A surface rich in carboxylates, amides and hydroxyls is already well served by water. A binder has to replace that water with partners of the right reach and chemistry, and make use of whatever nonpolar surface it finds. This is the problem posed by a site on L-rhamnose mutarotase from Bacteroidota, approached here with a 92-residue minibinder. Every structure and effect described below comes from computational prediction and evaluation of the interface, with nothing measured.

Target sequence: MQNSFNRYCKTMELRNDGALIEAYKKIHAKGAAWPEITQGMKEVGILDMEIYLFGNKLFMIMDTVADFDHNKAMEELAMKPRQSEWEAYVAKFQDASAEATADQKWQLMERIYKMNE

Starting binder: NKKELEEKLKQLKEIKKFLYKIQSRLLKPAQAVQEKIEELKKEAEDGDEEDEEEIKANKKKKGFLMFPIRFVRKIISVVREKIKEVKRKLAQ

In silico complex, binder last:
């Protein structure tokens, strides 16, 4: 049987400014996350999320429940408590509109290799 | 041709900015309804039948509010794809 989760890999660019990049890292550090943001993600079926940084580029891995409807879940997430507030707050670090939702900022990546089917 | 592409890119970016503002205005009432639903769910843990009926009514209201949101989001997606195409042509 295949695993019981889905994996989405997404990318985004931060503004290429060293001070903003360092500030972005601080607001994602352990203990700094807004608890409402994490709770909203769990409620729509996100099991785990990791974000990696290289230069000014972000790579995000999002693991979800197996019966995840990605587009519907992102619609629901956008309405969860403080999600719009968070996205407007972080927009200053990103090349993004303050009114864009998370799903409109993160670009889904194409998987071009998988060792095991 | 380059000048035409740069002007088109500027226009598309302005359209995108406007559409995001429309989306924000549409999302606010839907977010308010969602917050009400979550509040009622906490109260309904005590078995209040009136809260359960109010939850059902608010879920229906949310469904109506989501329809124009989905429409605007589709338009935003089309505009974003057009922007990518113009940027690609400018990079040639």
């Amino acid at each position: 049987m295949q695993n019981s989760f889905n994996r989405y890999c997404k990318t985004m660019e931060l503004r290429n400014d060293g001070a903003l990049i360092e500030a972005y890292k601080k607001i994602h550090a352990k203990g700094a996350a807004w608890p409402e943001i994490t709770q909203g993600m769990k409620e729509v079926g996100i099991l785990d999320m990791e974000i990696y940084l290289f230069g000014n580029k972000l790579f995000m891995i999002m693991d979800t429940v197996a019966d995840f409807d990605h587009n519907k879940a992102m619609e629901e997430l956008a309405m969860k408590p403080r999600q719009s507030e968070w996205e407007a707050y972080v927009a200053k670090f990103q090349d993004a509109s303050a009114e864009a939702t998370a799903d409109q900022k993160w670009q889904l990546m194409e998987r071009i290799y998988k060792m095991n089917e | 041709n380059k000048k035409e592409l740069e002007e088109k890119l500027k226009q598309l970016k302005e359209i995108k900015k406007f559409l995001y503002k429309i989306q924000s205005r549409l999302l606010k009432p839907a977010q308010a309804v969602q917050e009400k639903i979550e509040e009622l769910k906490k109260e309904a843990e005590d078995g209040d039948e009136e809260d359960e009926e109010e939850i059902k009514a608010n879920k229906k209201k949310k469904g109506f509010l989501m329809f124009p949101i989905r429409f605007v989001r589709k338009i935003i997606s089309v505009v974003r794809e057009k922007i990518k195409e113009v940027k690609r042509k400018l990079a040639q």

Two binder helices meet the target. On the first, Tyr20, Gln23 and Ser24 lie against the target's stretch from Ser97 to Gln104, while Gln31 and Gln34 sit by its helical Met79. On the second, Lys62 and Met66 also touch Met79, and Arg70 and Arg73 form salt bridges with target Glu75 and Asp103, respectively. Each trial mutates the best design so far, called the parent sequence, and is compared with it.

The first trial, Ala30Arg, is computed to be strongly unfavorable. Alanine, on the first helix, only grazes target Met79, and with arginine no reliable complex is predicted. A long, charged side chain may be hard to accommodate beside that methionine.

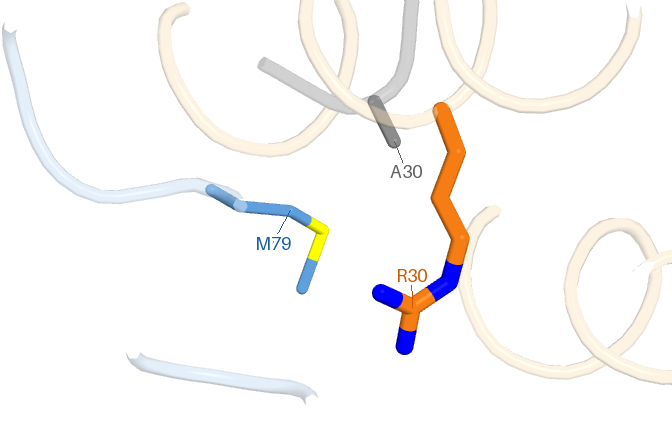
Ala30Arg beside target Met79, with the old side chain in gray, the new one in orange and target residues in blue. These views use one predicted model apiece and draw its polar contacts as dashes; the text counts only contacts that most of the models share.

With Arg73Glu, computed binding goes down sharply. Besides pairing with target Asp103, the arginine hydrogen-bonds to Thr101 and rests on Gln104. The glutamate variant has no dependable pose, plausibly because it brings a negative charge toward Asp103.

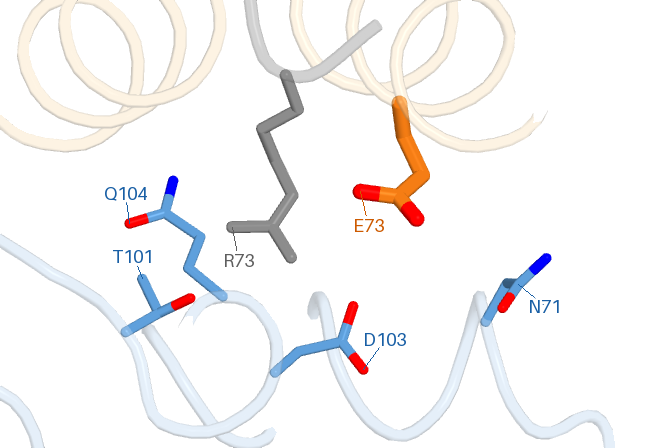
Arg73Glu with target Asn71, Thr101, Asp103 and Gln104.

Ala30Phe is computed to be highly unfavorable. An aromatic ring can be a good partner for methionine, yet alanine's light touch on target Met79 gives way to an uncertain binding mode. Since phenylalanine is uncharged, size looks like the trouble.

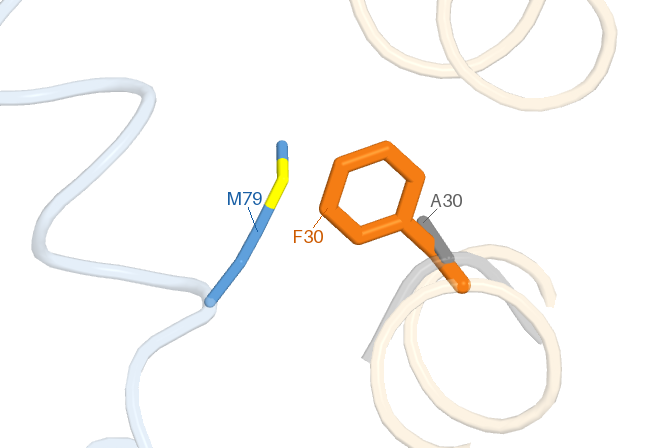
Ala30Phe next to target Met79.

Arg73Met leaves computed binding about level, and the parent sequence stays. Methionine gives up the salt bridge and hydrogen bond, merely brushing target Thr101 and Gln104. The positive charge therefore seems dispensable, at least when a long, flexible side chain takes its place.

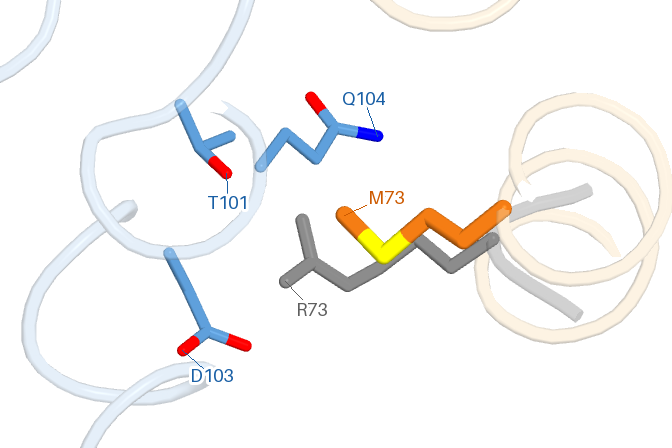
Arg73Met with target Thr101, Asp103 and Gln104.

Computed binding goes down steeply with Ala30Tyr. Where alanine skims target Met79, tyrosine yields no trustworthy arrangement of the two proteins, again suggesting too little room.

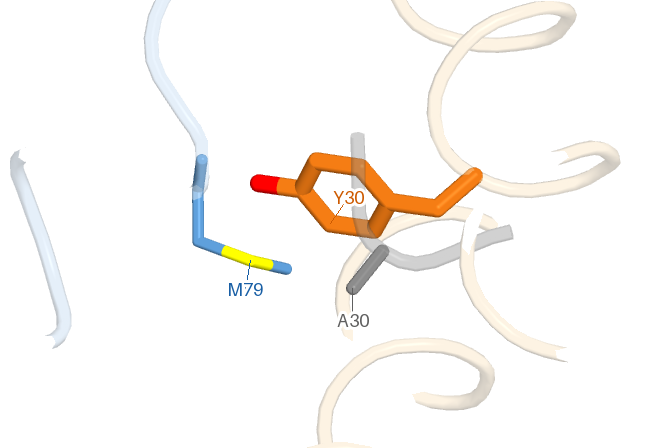
Ala30Tyr alongside target Met79.

The next trial combines Ala30Gly, Lys62Tyr and Arg73Tyr, and the set is computed to be unfavorable. Gly30 still grazes target Met79, and Tyr62 lies against it as lysine does. Tyr73 hydrogen-bonds to target Asp103 and packs against Asn71, Met74, Glu75 and Asp103. The binder shifts, gaining hydrogen bonds through Tyr20 and Ser24 but pulling Tyr20 off target Ser97, Glu99 and Ala100. Glycine may also weaken the helix, though no single mutation can be blamed.

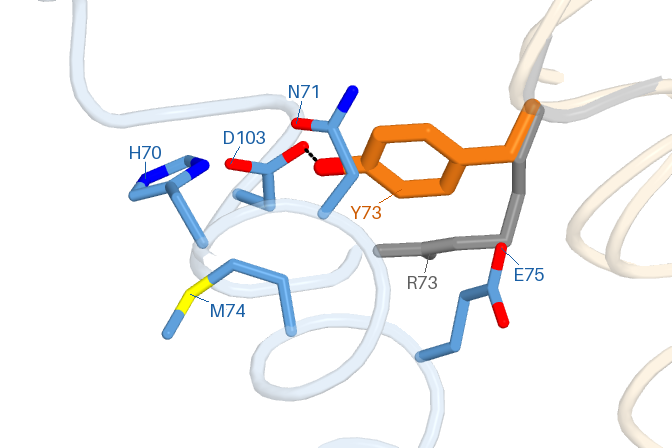
Arg73Tyr with target His70, Asn71, Met74, Glu75 and Asp103, the old binder being superimposed on the new pose.

Under Ala30Met, computed binding goes down, though less than with arginine or the rings. The new side chain does pack against target Met79, but binder Gln34 loses that contact, Glu38 loses its salt bridge to target Lys80, and Arg73 lifts off target Gln104. Even a flexible addition here appears to unsettle other contacts.

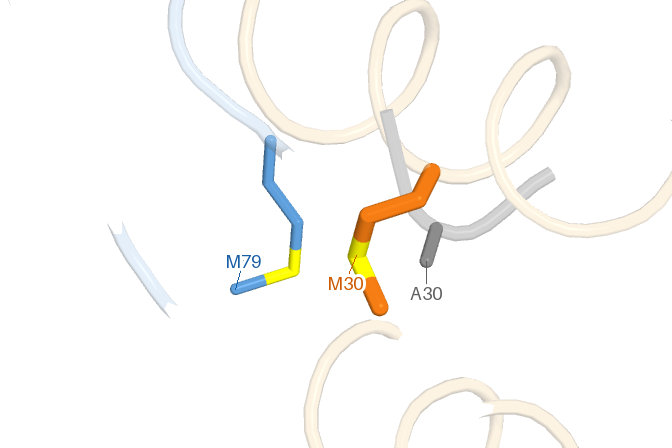
Ala30Met and target Met79.

Arg70Gln, Arg73Lys and Lys84Ala, all on the second helix, are together computed to be unfavorable. Gln70 trades the salt bridge with target Glu75 for a hydrogen bond. Lys73 keeps the charge but only skims target Glu75 and Gln104, and Ala84 drops a faint contact with target Gln107. Weaker pairing with the acidic surface is a possible cause, but the three effects cannot be separated.

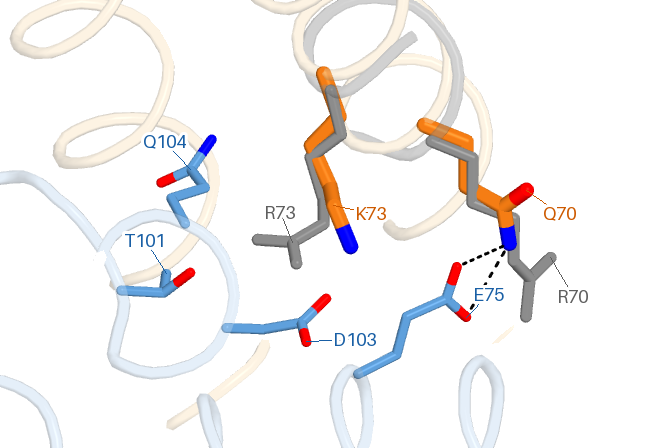
Arg73Lys and Arg70Gln with target Glu75, Thr101, Asp103 and Gln104.

Lys21Arg is computed to be essentially neutral and is not kept. This first-helix lysine hardly reaches target Glu99, and arginine makes no lasting contact, so the position seems peripheral.

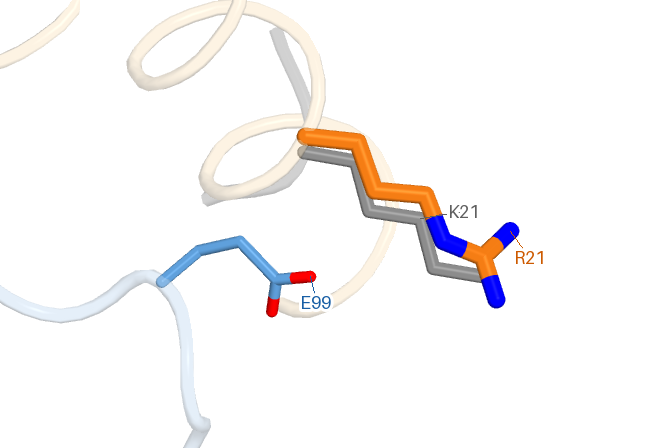
Lys21Arg near target Glu99.

Met66Asp sends computed binding down a long way. Methionine packs against target Glu75 and Met79, whereas aspartate scarcely meets Met79. Binder Gln31 also exchanges its hydrogen bonds to target Ala78 and Ser84 for one to the Lys80 backbone, and Gln34 leaves Met79. A short carboxylate probably suits neither the target's methionine nor its glutamate.

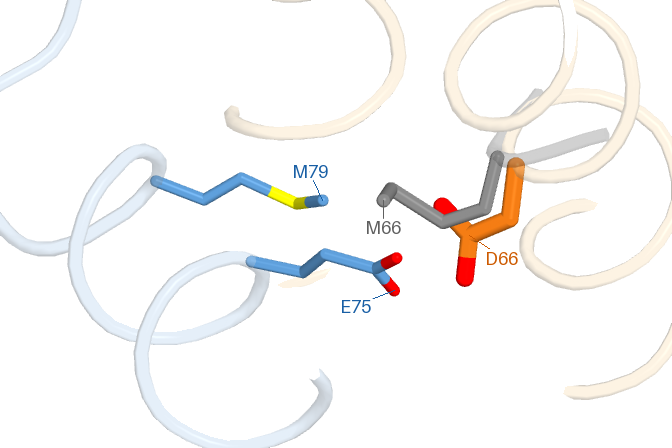
Met66Asp with target Glu75 and Met79.

Gln23Asn is computed to be unfavorable. Glutamine hydrogen-bonds to the target's Glu99 backbone and to Gln104. Asparagine, one methylene shorter, makes neither bond, and despite some new contacts elsewhere, binder Arg73 loses its bond to target Thr101. The amide apparently needs its full reach.

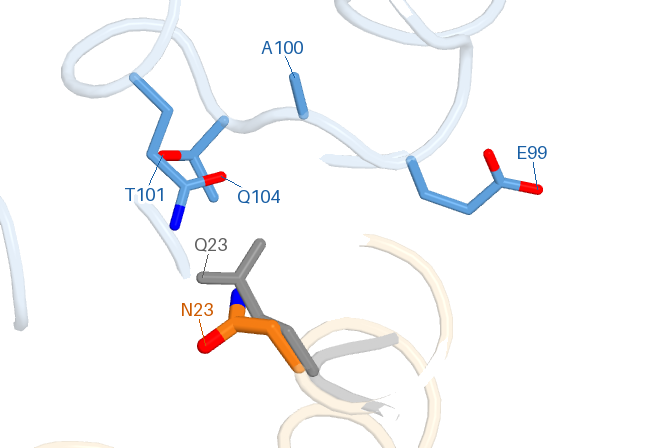
Gln23Asn with target Glu99, Ala100, Thr101 and Gln104.

With Met66Leu, computed binding goes up, and this variant becomes the parent sequence. Leucine packs against the same target residues, Glu75 and Met79. Nearby, binder Ala30 settles onto Met79 and Lys62 forms a salt bridge with target Glu76, although Arg73 stops packing on target Gln104. A more compact hydrophobic side chain may let the helices seat more closely.

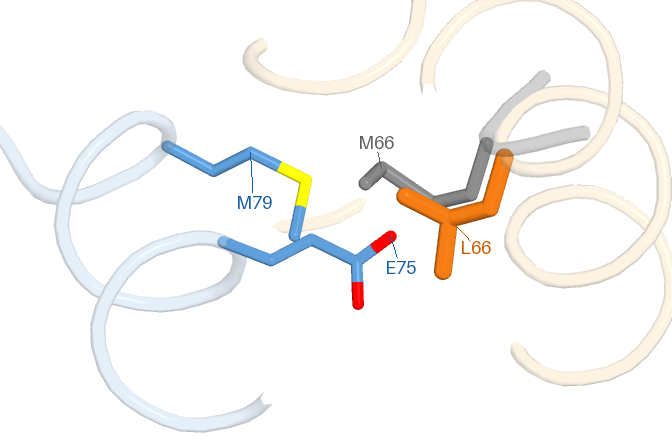
Met66Leu with target Glu75 and Met79.

A trial joining Tyr20Phe, Gln34Phe and Lys62Tyr is computed to be favorable, and all three are carried forward. Phe20 keeps tyrosine's packing on target Ser97, Glu99, Ala100 and Gln104. Phe34 covers target Met79 and Lys80, while Tyr62 stays on Met79 and gives up the salt bridge to Glu76. Binder Leu27 moves onto Met79 as Leu66 leaves it, and Arg73 packs on and hydrogen-bonds to target Gln104. Surrounding the methionine with rings may help, but the credit belongs to the set, especially as Lys62Tyr also appears in an unfavorable combination.

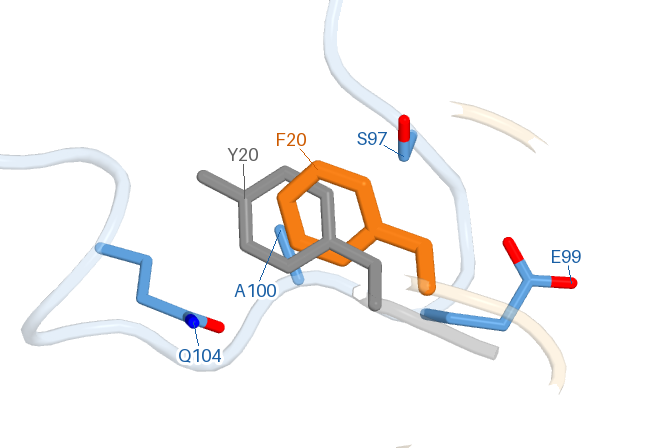
Tyr20Phe with target Ser97, Glu99, Ala100 and Gln104.

Glu35Gln takes computed binding up and joins the parent sequence. Glutamate at this first-helix position has no stable target contact, whereas glutamine hydrogen-bonds to the backbone of target Met79 and lies against Pro81. The likely reason is that an amide can donate a hydrogen bond to a backbone carbonyl, which a charged carboxylate cannot.

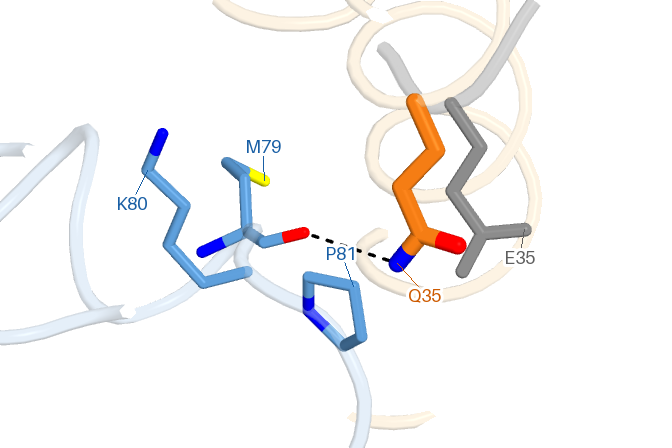
Glu35Gln with target Met79, Lys80 and Pro81.

Arg73Thr is computed to be very unfavorable. In this parent sequence, arginine hydrogen-bonds to target Thr101 and Gln104 and packs on the latter, while threonine leaves the pose unresolved. Methionine's tolerance in the starting design suggests that the problem is threonine's short, branched shape, also a poor fit for helices, more than the missing charge.

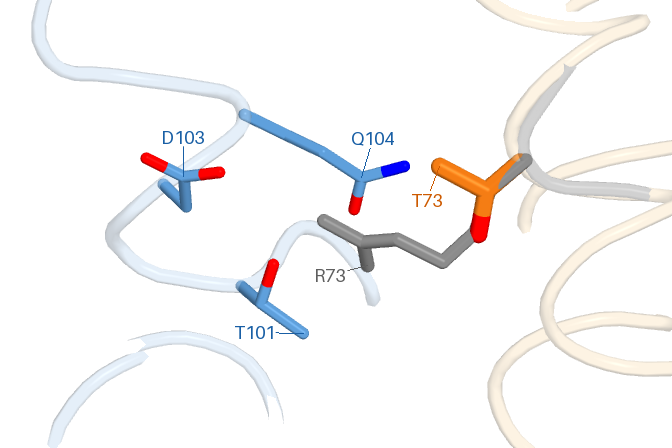
Arg73Thr with target Thr101, Asp103 and Gln104, the variant being superimposed on the earlier design's pose.

Computed binding hardly moves with Glu38Asp, so glutamate stays. On the first helix, aspartate turns a marginal contact with target Lys80 into a salt bridge but also sits close to target Glu43. Attraction and repulsion may cancel.

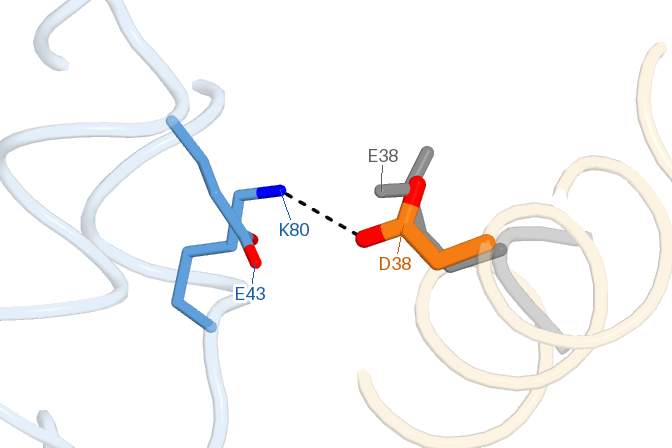
Glu38Asp with target Glu43 and Lys80.

Phe34Tyr is computed to make little difference and is not adopted. Both rings pack against target Glu76, Met79 and Lys80, and the hydroxyl adds hydrogen bonds to Glu76 and Lys80. These may only replace bonds to water.

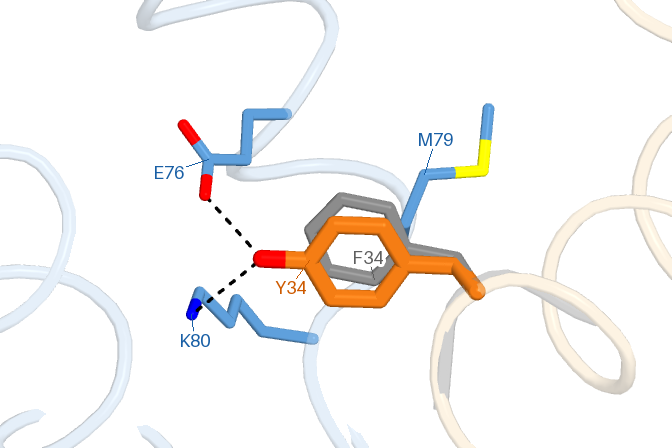
Phe34Tyr with target Glu76, Met79 and Lys80.

The best design overall carries Tyr20Phe, Gln34Phe, Glu35Gln, Lys62Tyr and Met66Leu. Its computed binding is far above that of the starting design, and its interface is predicted with confidence.

Final binder: NKKELEEKLKQLKEIKKFLFKIQSRLLKPAQAVFQKIEELKKEAEDGDEEDEEEIKANKKKYGFLLFPIRFVRKIISVVREKIKEVKRKLAQ

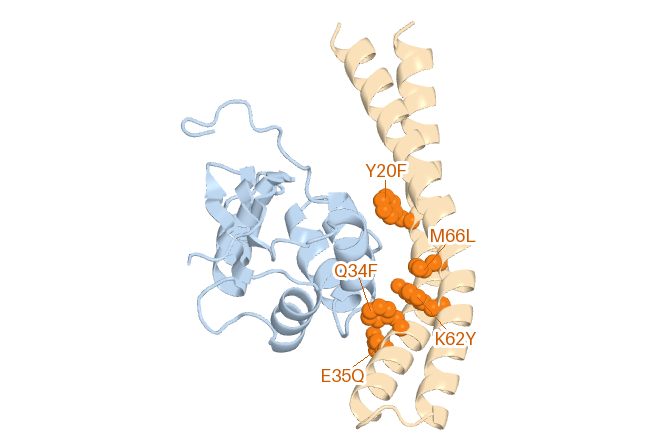
The whole final complex, with the target in pale blue, the binder in pale orange and the side chains that differ from the start as orange spheres.

For this target, the predictions favor a largely nonpolar cover over its Met79, supplied by binder Leu27, Ala30, Phe34 and Tyr62, with Leu66 alongside on target Glu75. Position 30 fares best as alanine, position 34 accepts either phenylalanine or tyrosine, and position 66 prefers leucine to methionine. Binder glutamines at 23, 31 and 35 provide hydrogen bonds to the target backbone, and Phe20 packs along the target's stretch from Ser97 to Gln104. On the second helix, Arg70 pairs with target Glu75 and Arg80 bonds to the Gln104 backbone, though neither is tested alone. Binder position 73 appears to need a long side chain, arginine or methionine, facing target Thr101 and Gln104.

The predictions argue against bulk at binder position 30, a shorter amide at 23, aspartate at 66, and glutamate or threonine at 73. They show no clear gain from an added salt bridge at 38 or a hydroxyl at 34, so a new polar contact is not in itself a reason to expect tighter binding.